The target was an ASCH domain-containing protein from Bacillaceae.

Target sequence: MEQCDTAETLWQVYLQKNPHAKSKGYSAFAFGDGSKAMADELSALVVQGEKTGTSSAFALYGEEPLPKVGDFSVVLDGDGDAVAIIECLAVDLIPYHEVTEAHALSEGEGDRTLDYWKSVHEPFFTSELENVGHVFSTDMIVVFERFNVVHLPQQKKNS

Starting minibinder sequence: RKYSDEDVIYLFIQFKDLGLRFVSDYKIDVMIYYFRNMKELRAVEVMIEETEEFLEEEGDKLSEERREFFEIFLEKLKELYEELKAEQ

Folding the sequences together gives this model.
Amino acid sequence: MEQCDTAETLWQVYLQKNPHAKSKGYSAFAFGDGSKAMADELSALVVQGEKTGTSSAFALYGEEPLPKVGDFSVVLDGDGDAVAIIECLAVDLIPYHEVTEAHALSEGEGDRTLDYWKSVHEPFFTSELENVGHVFSTDMIVVFERFNVVHLPQQKKNS
Amino acid sequence: RKYSDEDVIYLFIQFKDLGLRFVSDYKIDVMIYYFRNMKELRAVEVMIEETEEFLEEEGDKLSEERREFFEIFLEKLKELYEELKAEQ
Repeated sequence: MEQCDTAETLWQVYLQKNPHAKSKGYSAFAFGDGSKAMADELSALVVQGEKTGTSSAFALYGEEPLPKVGDFSVVLDGDGDAVAIIECLAVDLIPYHEVTEAHALSEGEGDRTLDYWKSVHEPFFTSELENVGHVFSTDMIVVFERFNVVHLPQQKKNS
Repeated sequence: RKYSDEDVIYLFIQFKDLGLRFVSDYKIDVMIYYFRNMKELRAVEVMIEETEEFLEEEGDKLSEERREFFEIFLEKLKELYEELKAEQ
């Protein structure tokens, strides 16, 4: 709670105009590998509307719940500042080898091609899977989440 | 509890679709690992119930390979259930 103070502030602004979300709550996170540079890059793509999907390795879930349709998340940039609220629209479990050009396009990275997506995600997943004792395989399960931005911070002239 | 029965049923539907498209011991192992880390006995119970119901209703329509995939999954879920039960 305290380490996401900007997230809570943005969430409360959203709730004022969206009372249906009061009971659901949110989680806060930054996209990427934990680096500031990647969090900044990916969050900017979300804010710009270029990133509407994200992929993660199913093998890393368990204690952390899978996303589900209707979940709200507050996206943080590399400084930990809240830059968007997103709502989960779909969650698909797909084998890595079945990821498509459409999936890659929705993630907004690089030239938006599947080849680029694989060039980034294979090393990323290999590293993550090794940390939990798994070996990368094109049969690994990818959690693909599609989302919409439902709120952006505004530069308001009053407080 | 972080997961409702409906959340687990949704996960079963996703896993069923994966198994119907391509069988692999890896998929079973990863899903069992997920439930082991989740440590919610009710979630495993729901997954067992859904898998049993699927096999009873659709099992005869599956290829031997696909049926075996889900039967192995069910066996491992039941083993996990007893393991988790003993830990409580």

All structures and binding changes here were computed predictions, not measurements.

## Round 1: position 38

The mutation p.Met38Pro replaced a methionine in the binder's second helix that grazed target Gly62 and Glu63. With it, predicted affinity fell sharply. No reliable complex emerged, probably because proline, lacking a backbone amide hydrogen, disrupted the helix. The starting sequence remained the working design.

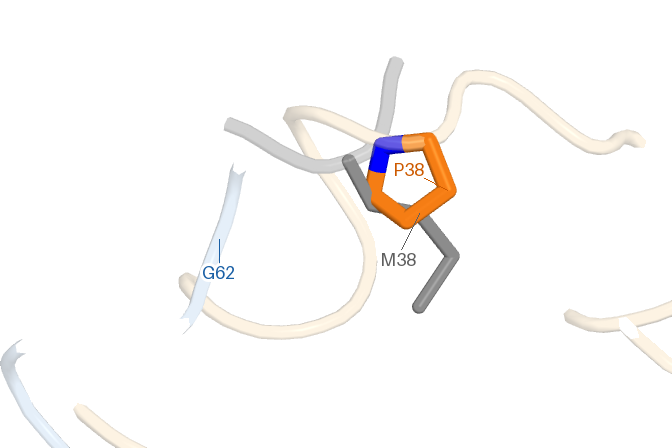
Close-up of p.Met38Pro near target Gly62, with the old side chain gray, the new one orange and target residues blue. These views use one predicted model apiece and draw its polar contacts as dashes; the text goes by what most predictions agree on, which may be fewer bonds.

## Round 2: positions 14 and 21

Next came p.Gln14Trp + p.Arg21Asn, in the first helix. Binder Gln14 had hydrogen-bonded to the target strand's backbone at Val91 and Leu93, while Arg21 formed a salt bridge with target Glu98. Predicted binding deteriorated greatly, and the pair was discarded. Its placement was uncertain; tryptophan's bulk, the lost charge or both could have been responsible.

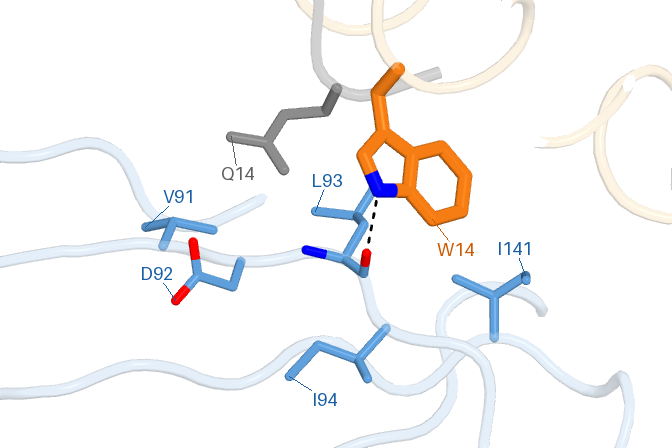
p.Gln14Trp beside target Val91, Asp92 and Leu93.

## Round 3: position 11

The mutation p.Leu11Arg changed a first-helix leucine resting against target Phe58. The complex was predicted to be less stable, so leucine stayed. The variant could not be placed confidently, perhaps because a charge suited this hydrophobic patch poorly.

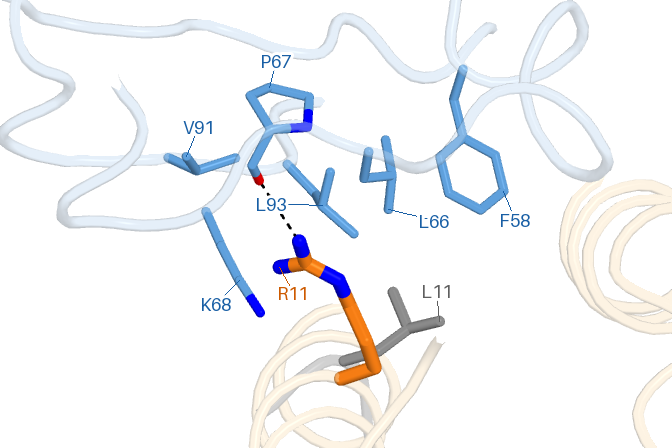
p.Leu11Arg among target Phe58, Leu66, Lys68 and Val91.

## Round 4: positions 24 and 33

In p.Ser24Gly + p.Tyr33Phe, the binder's loop serine had brushed target Asp139, and its second-helix tyrosine had skimmed target Ala59, Val132 and His134. The pair left the predicted hold much looser and was dropped. No dependable pose resulted, and such light contacts did not explain the loss, although glycine may have made the loop too flexible.

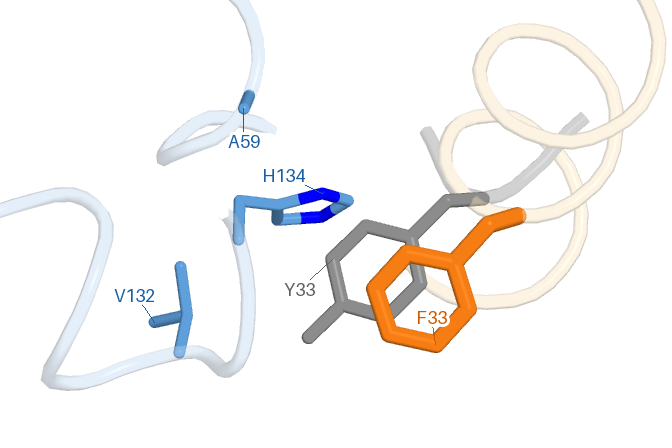
p.Tyr33Phe, overlaid on the earlier pose, near target Ala59, Val132 and His134.

## Round 5: position 34

The mutation p.Tyr34Arg replaced a second-helix ring nestled against target Phe58, Tyr61, Gly62 and Leu66. The variant was predicted to bind far less strongly than the working design and was rejected. Its position was unresolved; a flexible, charged chain probably could not substitute for a flat ring on this largely nonpolar surface.

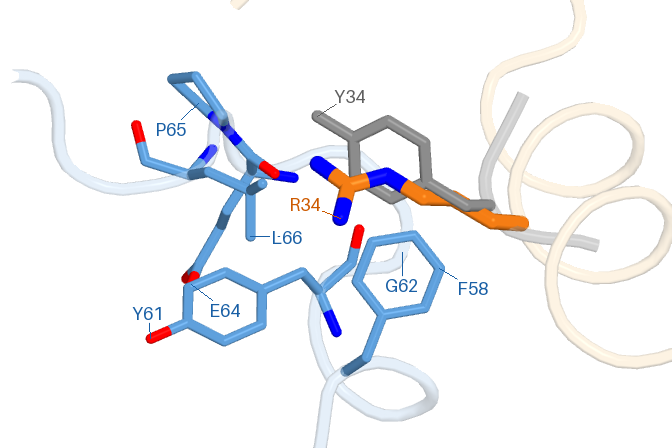
p.Tyr34Arg beside target Phe58, Tyr61, Gly62 and Leu66.

## Round 6: position 22

Before p.Phe22His, the binder's loop phenylalanine lay against target Asp139. Given this mutation, predicted binding rose, and histidine entered the working design. His22 made no consistent target contact, so the contacts did not explain the gain; a polar ring may simply have suited the exposed site better.

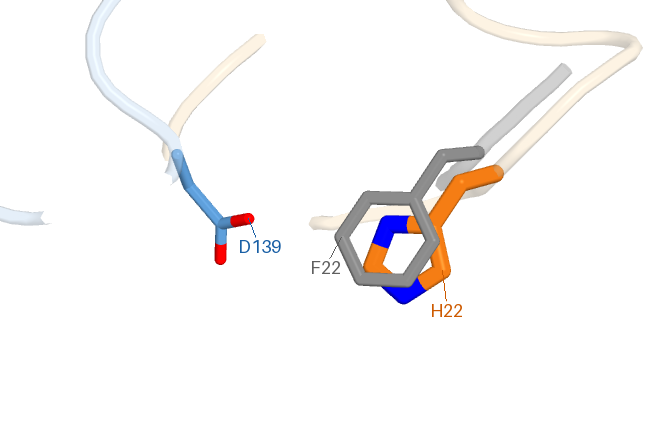
p.Phe22His near target Asp139.

## Round 7: positions 10 and 27

In p.Tyr10Phe + p.Lys27Tyr, the first-helix tyrosine had hydrogen-bonded to the backbone of target Val91, and the second-helix lysine had only grazed target Ile141. Predicted affinity rose substantially, and both mutations were kept.

Binder Phe10 leaned on target Val91, and Tyr27 spread across target Pro95, Asp139 and Ile141. Binder Tyr26 gained contact with target Ser137, while Gln14 lost its bond to target Val91. Broader packing plausibly outweighed the lost hydrogen bonds, though neither mutation was tested alone.

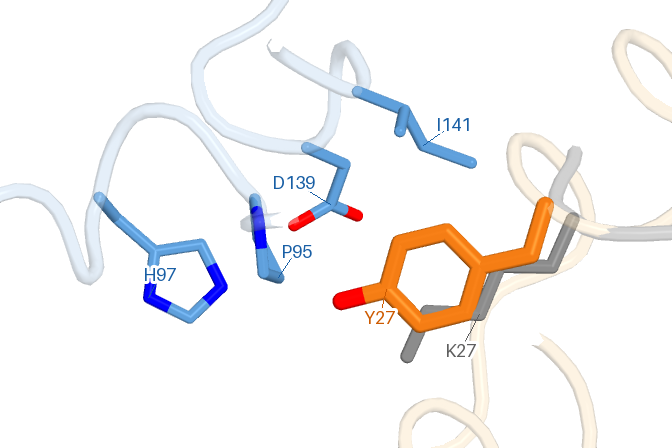
p.Lys27Tyr beside target Pro95, His97, Asp139 and Ile141.

## Round 8: positions 7, 18 and 30

The combination p.Asp7Phe + p.Leu18Val + p.Val30Arg spanned both helices. Binder Asp7 had formed a salt bridge with target Lys68; Leu18 had touched target Leu93, Pro95 and Ile141; and Val30 had met target Phe58, Ala59 and Ile141. Predicted binding deteriorated severely, and the set was abandoned. No credible pose was found. The broken salt bridge, reduced packing or a crowded arginine could each have contributed.

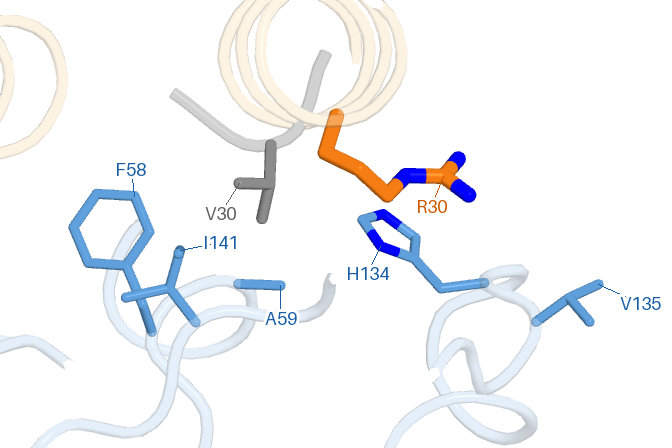
p.Val30Arg among target Phe58, Ala59, His134 and Ile141.

## Round 9: positions 21, 31 and 38

With p.Arg21Ala + p.Met31Ile + p.Met38Thr, the binder changed its partner for target Glu98, a methionine against target Phe58, and another just reaching target Gly62. The modelled complex was much less stable, and none was retained. With no trustworthy pose, possible causes included the missing salt bridge and two beta-branched residues, which helices accommodate less readily than methionine.

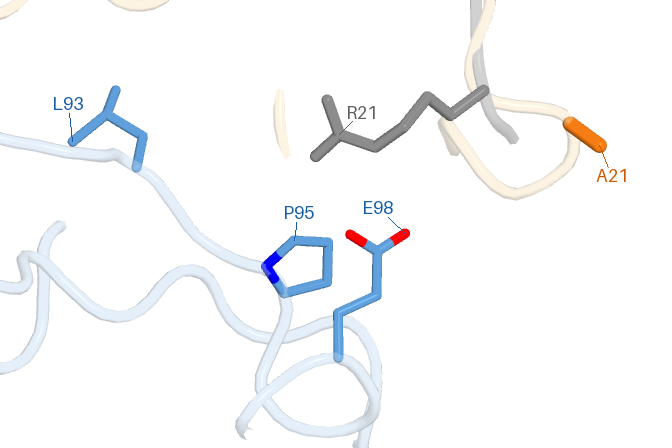
p.Arg21Ala, overlaid on the earlier pose, near target Leu93, Pro95 and Glu98.

## Round 10: position 30

The mutation p.Val30Glu replaced the second-helix valine touching target Phe58, Ala59 and Ile141. It left the predicted hold tighter and joined the working design.

Binder Glu30 lay against target Ile141 and hydrogen-bonded to its backbone. Binder Tyr26 gained a bond to the backbone of target Val135, while Tyr3 lost one to target Glu64. Despite its hydrophobic neighbours, this site apparently suited a carboxylate, which can accept hydrogen bonds from backbone amides.

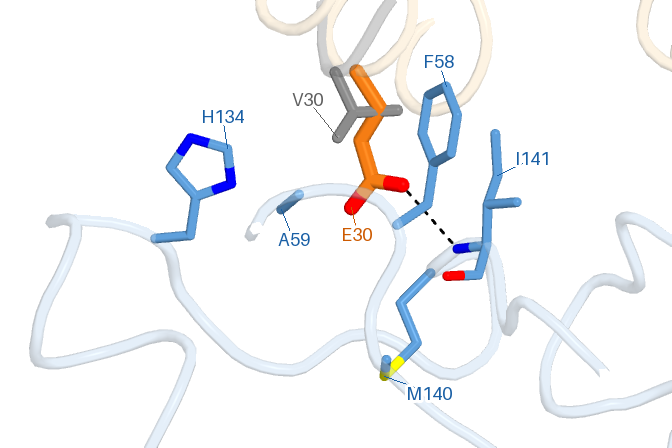
p.Val30Glu beside target Phe58, His134, Met140 and Ile141.

## Round 11: positions 30 and 38

In p.Glu30Ala + p.Met38Leu, the glutamate had bonded to target Ile141, and the methionine had brushed target Gly62 and Glu63. The variant was predicted to bind less strongly and was set aside.

Binder Ala30 touched target Phe58, Leu38 still grazed target Gly62, and Tyr3 switched its backbone hydrogen bond from target Gly62 to Leu66. Losing the carboxylate was the likelier cause, though this was not isolated.

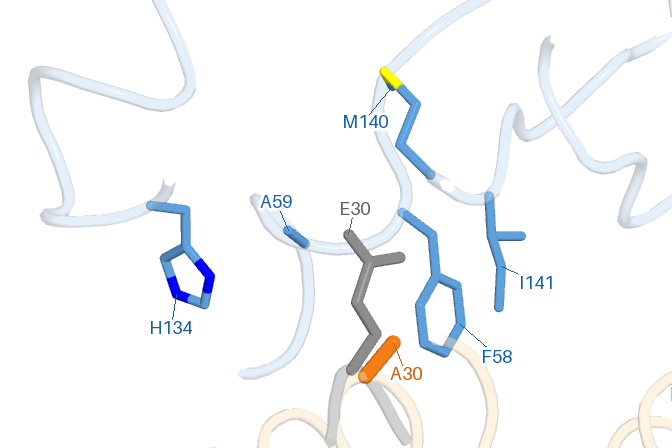
p.Glu30Ala near target Phe58, Ala59 and Ile141.

## Round 12: positions 14 and 27

Before p.Gln14Leu + p.Tyr27Ala, the glutamine hydrogen-bonded to the backbone of target Leu93, and the tyrosine covered target Pro95, Asp139 and Ile141. Predicted binding dropped steeply, so both original residues stayed.

Binder Leu14 touched target Val91 and Leu93 without hydrogen bonding, and Ala27 reached only target Ile141. New contacts from binder Tyr3, Phe10 and Arg21 apparently could not offset the combined loss of amide and ring.

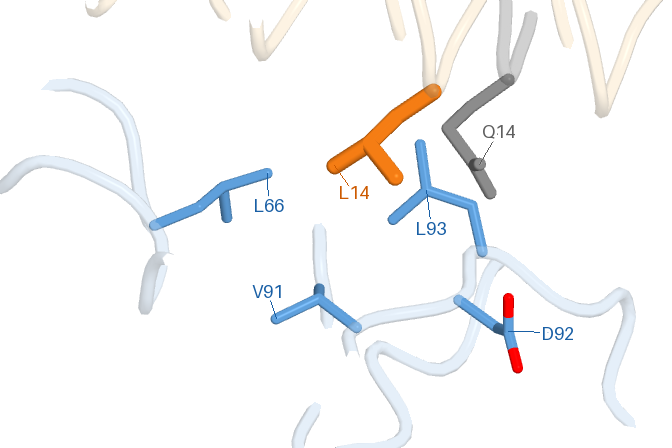
p.Gln14Leu beside target Leu66, Val91 and Leu93.

## Round 13: position 21

The mutation p.Arg21Tyr exchanged the first-helix arginine paired with target Glu98. Predicted affinity fell, and arginine was retained. Binder Tyr21 still touched target Glu98 and hydrogen-bonded to it, suggesting that the positive charge mattered beyond contact alone.

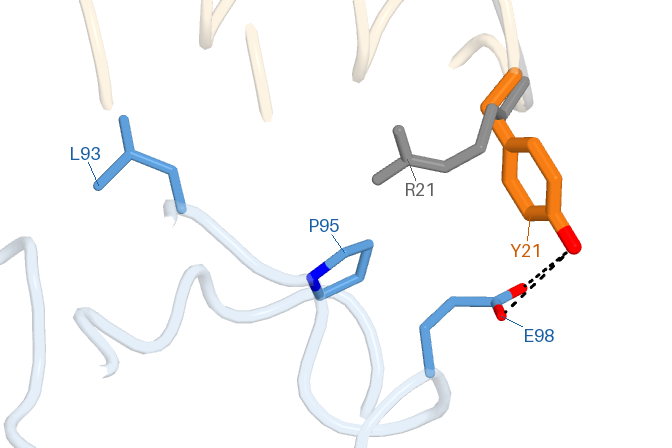
p.Arg21Tyr near target Leu93, Pro95 and Glu98.

## Round 14: positions 30 and 37

The pair p.Glu30Asp + p.Asn37Met altered the glutamate bonded to target Ile141 and a second-helix asparagine against target Gly62. Predicted binding persisted roughly unchanged, and the working design stood.

Binder Asp30 touched target Phe58 and Ile141 without the backbone bond, while Met37 still met target Gly62. Acidic character may have mattered more than that particular bond, unless methionine masked a loss.

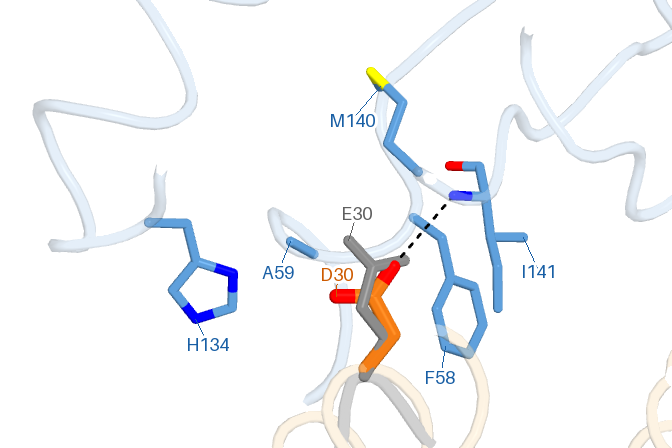
p.Glu30Asp near target Phe58, Met140 and Ile141.

## Round 15: position 30

The mutation p.Glu30Ile replaced the same glutamate at the backbone of target Ile141. The complex was predicted to be far less stable, so glutamate remained.

Binder Ile30 contacted target Leu93 instead. Binder Ser24 lost its hydrogen bond to target Asp139, and Tyr26 lost its interactions with target Val135 and Ser137. A branched hydrophobic residue here seemed to unsettle the binder's fit along this target loop.

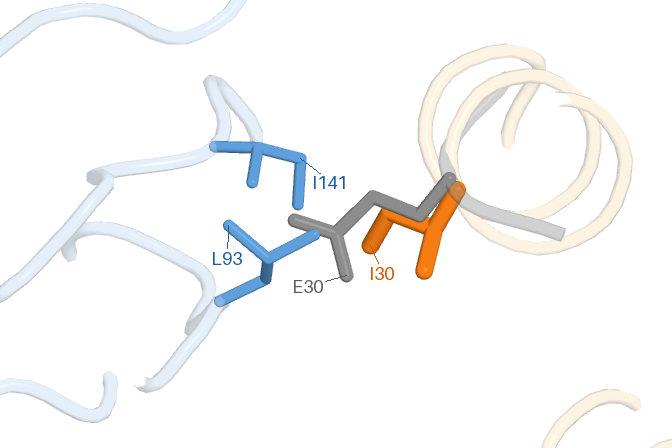
p.Glu30Ile near target Leu93 and Ile141, with the old binder overlaid on the new pose.

## Round 16: positions 1, 18 and 34

In p.Arg1Ser + p.Leu18Ile + p.Tyr34Phe, the terminal arginine had made no lasting target contact. The leucine had touched target Leu93, Pro95 and Ile141, and the tyrosine target Phe58, Tyr61, Gly62 and Leu66. Together they left the predicted hold tighter and were adopted.

Binder Ser1 stayed uninvolved, Ile18 lost target Ile141, and Phe34 kept the tyrosine's partners, suggesting that the hydroxyl was dispensable. Binder Tyr3 gained hydrogen bonds to the backbone of target Glu64 and Leu66, which may have helped, but no single mutation could be credited.

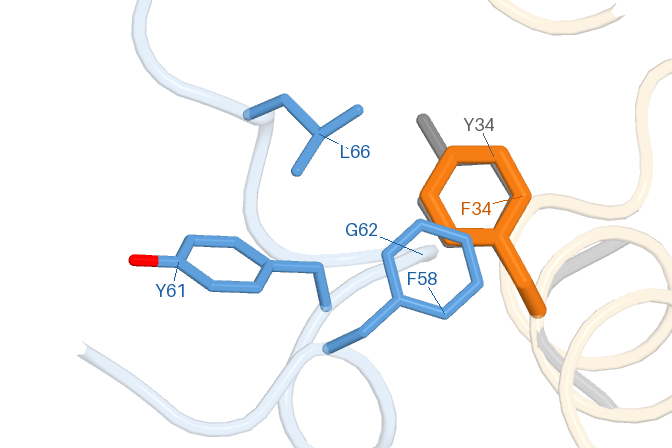
p.Tyr34Phe beside target Phe58, Tyr61, Gly62 and Leu66.

## What the predictions favored

The best design, predicted to bind far better than the start and with a confidently modelled interface, carried p.Arg1Ser + p.Tyr10Phe + p.Leu18Ile + p.Phe22His + p.Lys27Tyr + p.Val30Glu + p.Tyr34Phe.

Final sequence: SKYSDEDVIFLFIQFKDIGLRHVSDYYIDEMIYFFRNMKELRAVEVMIEETEEFLEEEGDKLSEERREFFEIFLEKLKELYEELKAEQ

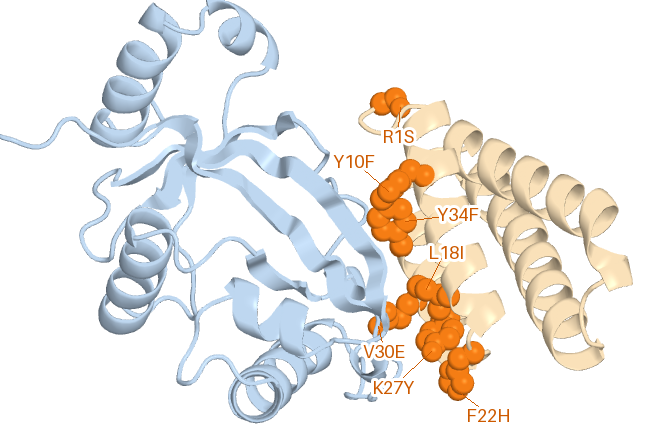
The final complex, with the target pale blue, the binder pale orange and side chains differing from the start as orange spheres.

The predictions favored nonpolar packing on two target patches. Binder Leu11, Met31 and an aromatic ring at 34 covered the surface around target Phe58 and Leu66. Binder Phe10, Ile18 and Tyr27 covered target Val91, Leu93, Pro95 and Ile141.

They also favored well-placed polar groups: an acid at binder position 30 beside target Ile141, arginine at 21 for target Glu98, and histidine at 22, which finally rested against target His97. Binder Asp7, paired with target Lys68, Gln14 at the target strand, and Ser24 and Tyr26 along the target loop from Val135 to Met140 also looked worth preserving, though none was changed alone.

The clearest things to avoid, by these predictions, were arginine at binder positions 11 or 34, proline at 38, isoleucine at 30, and removing the positive charge at 21.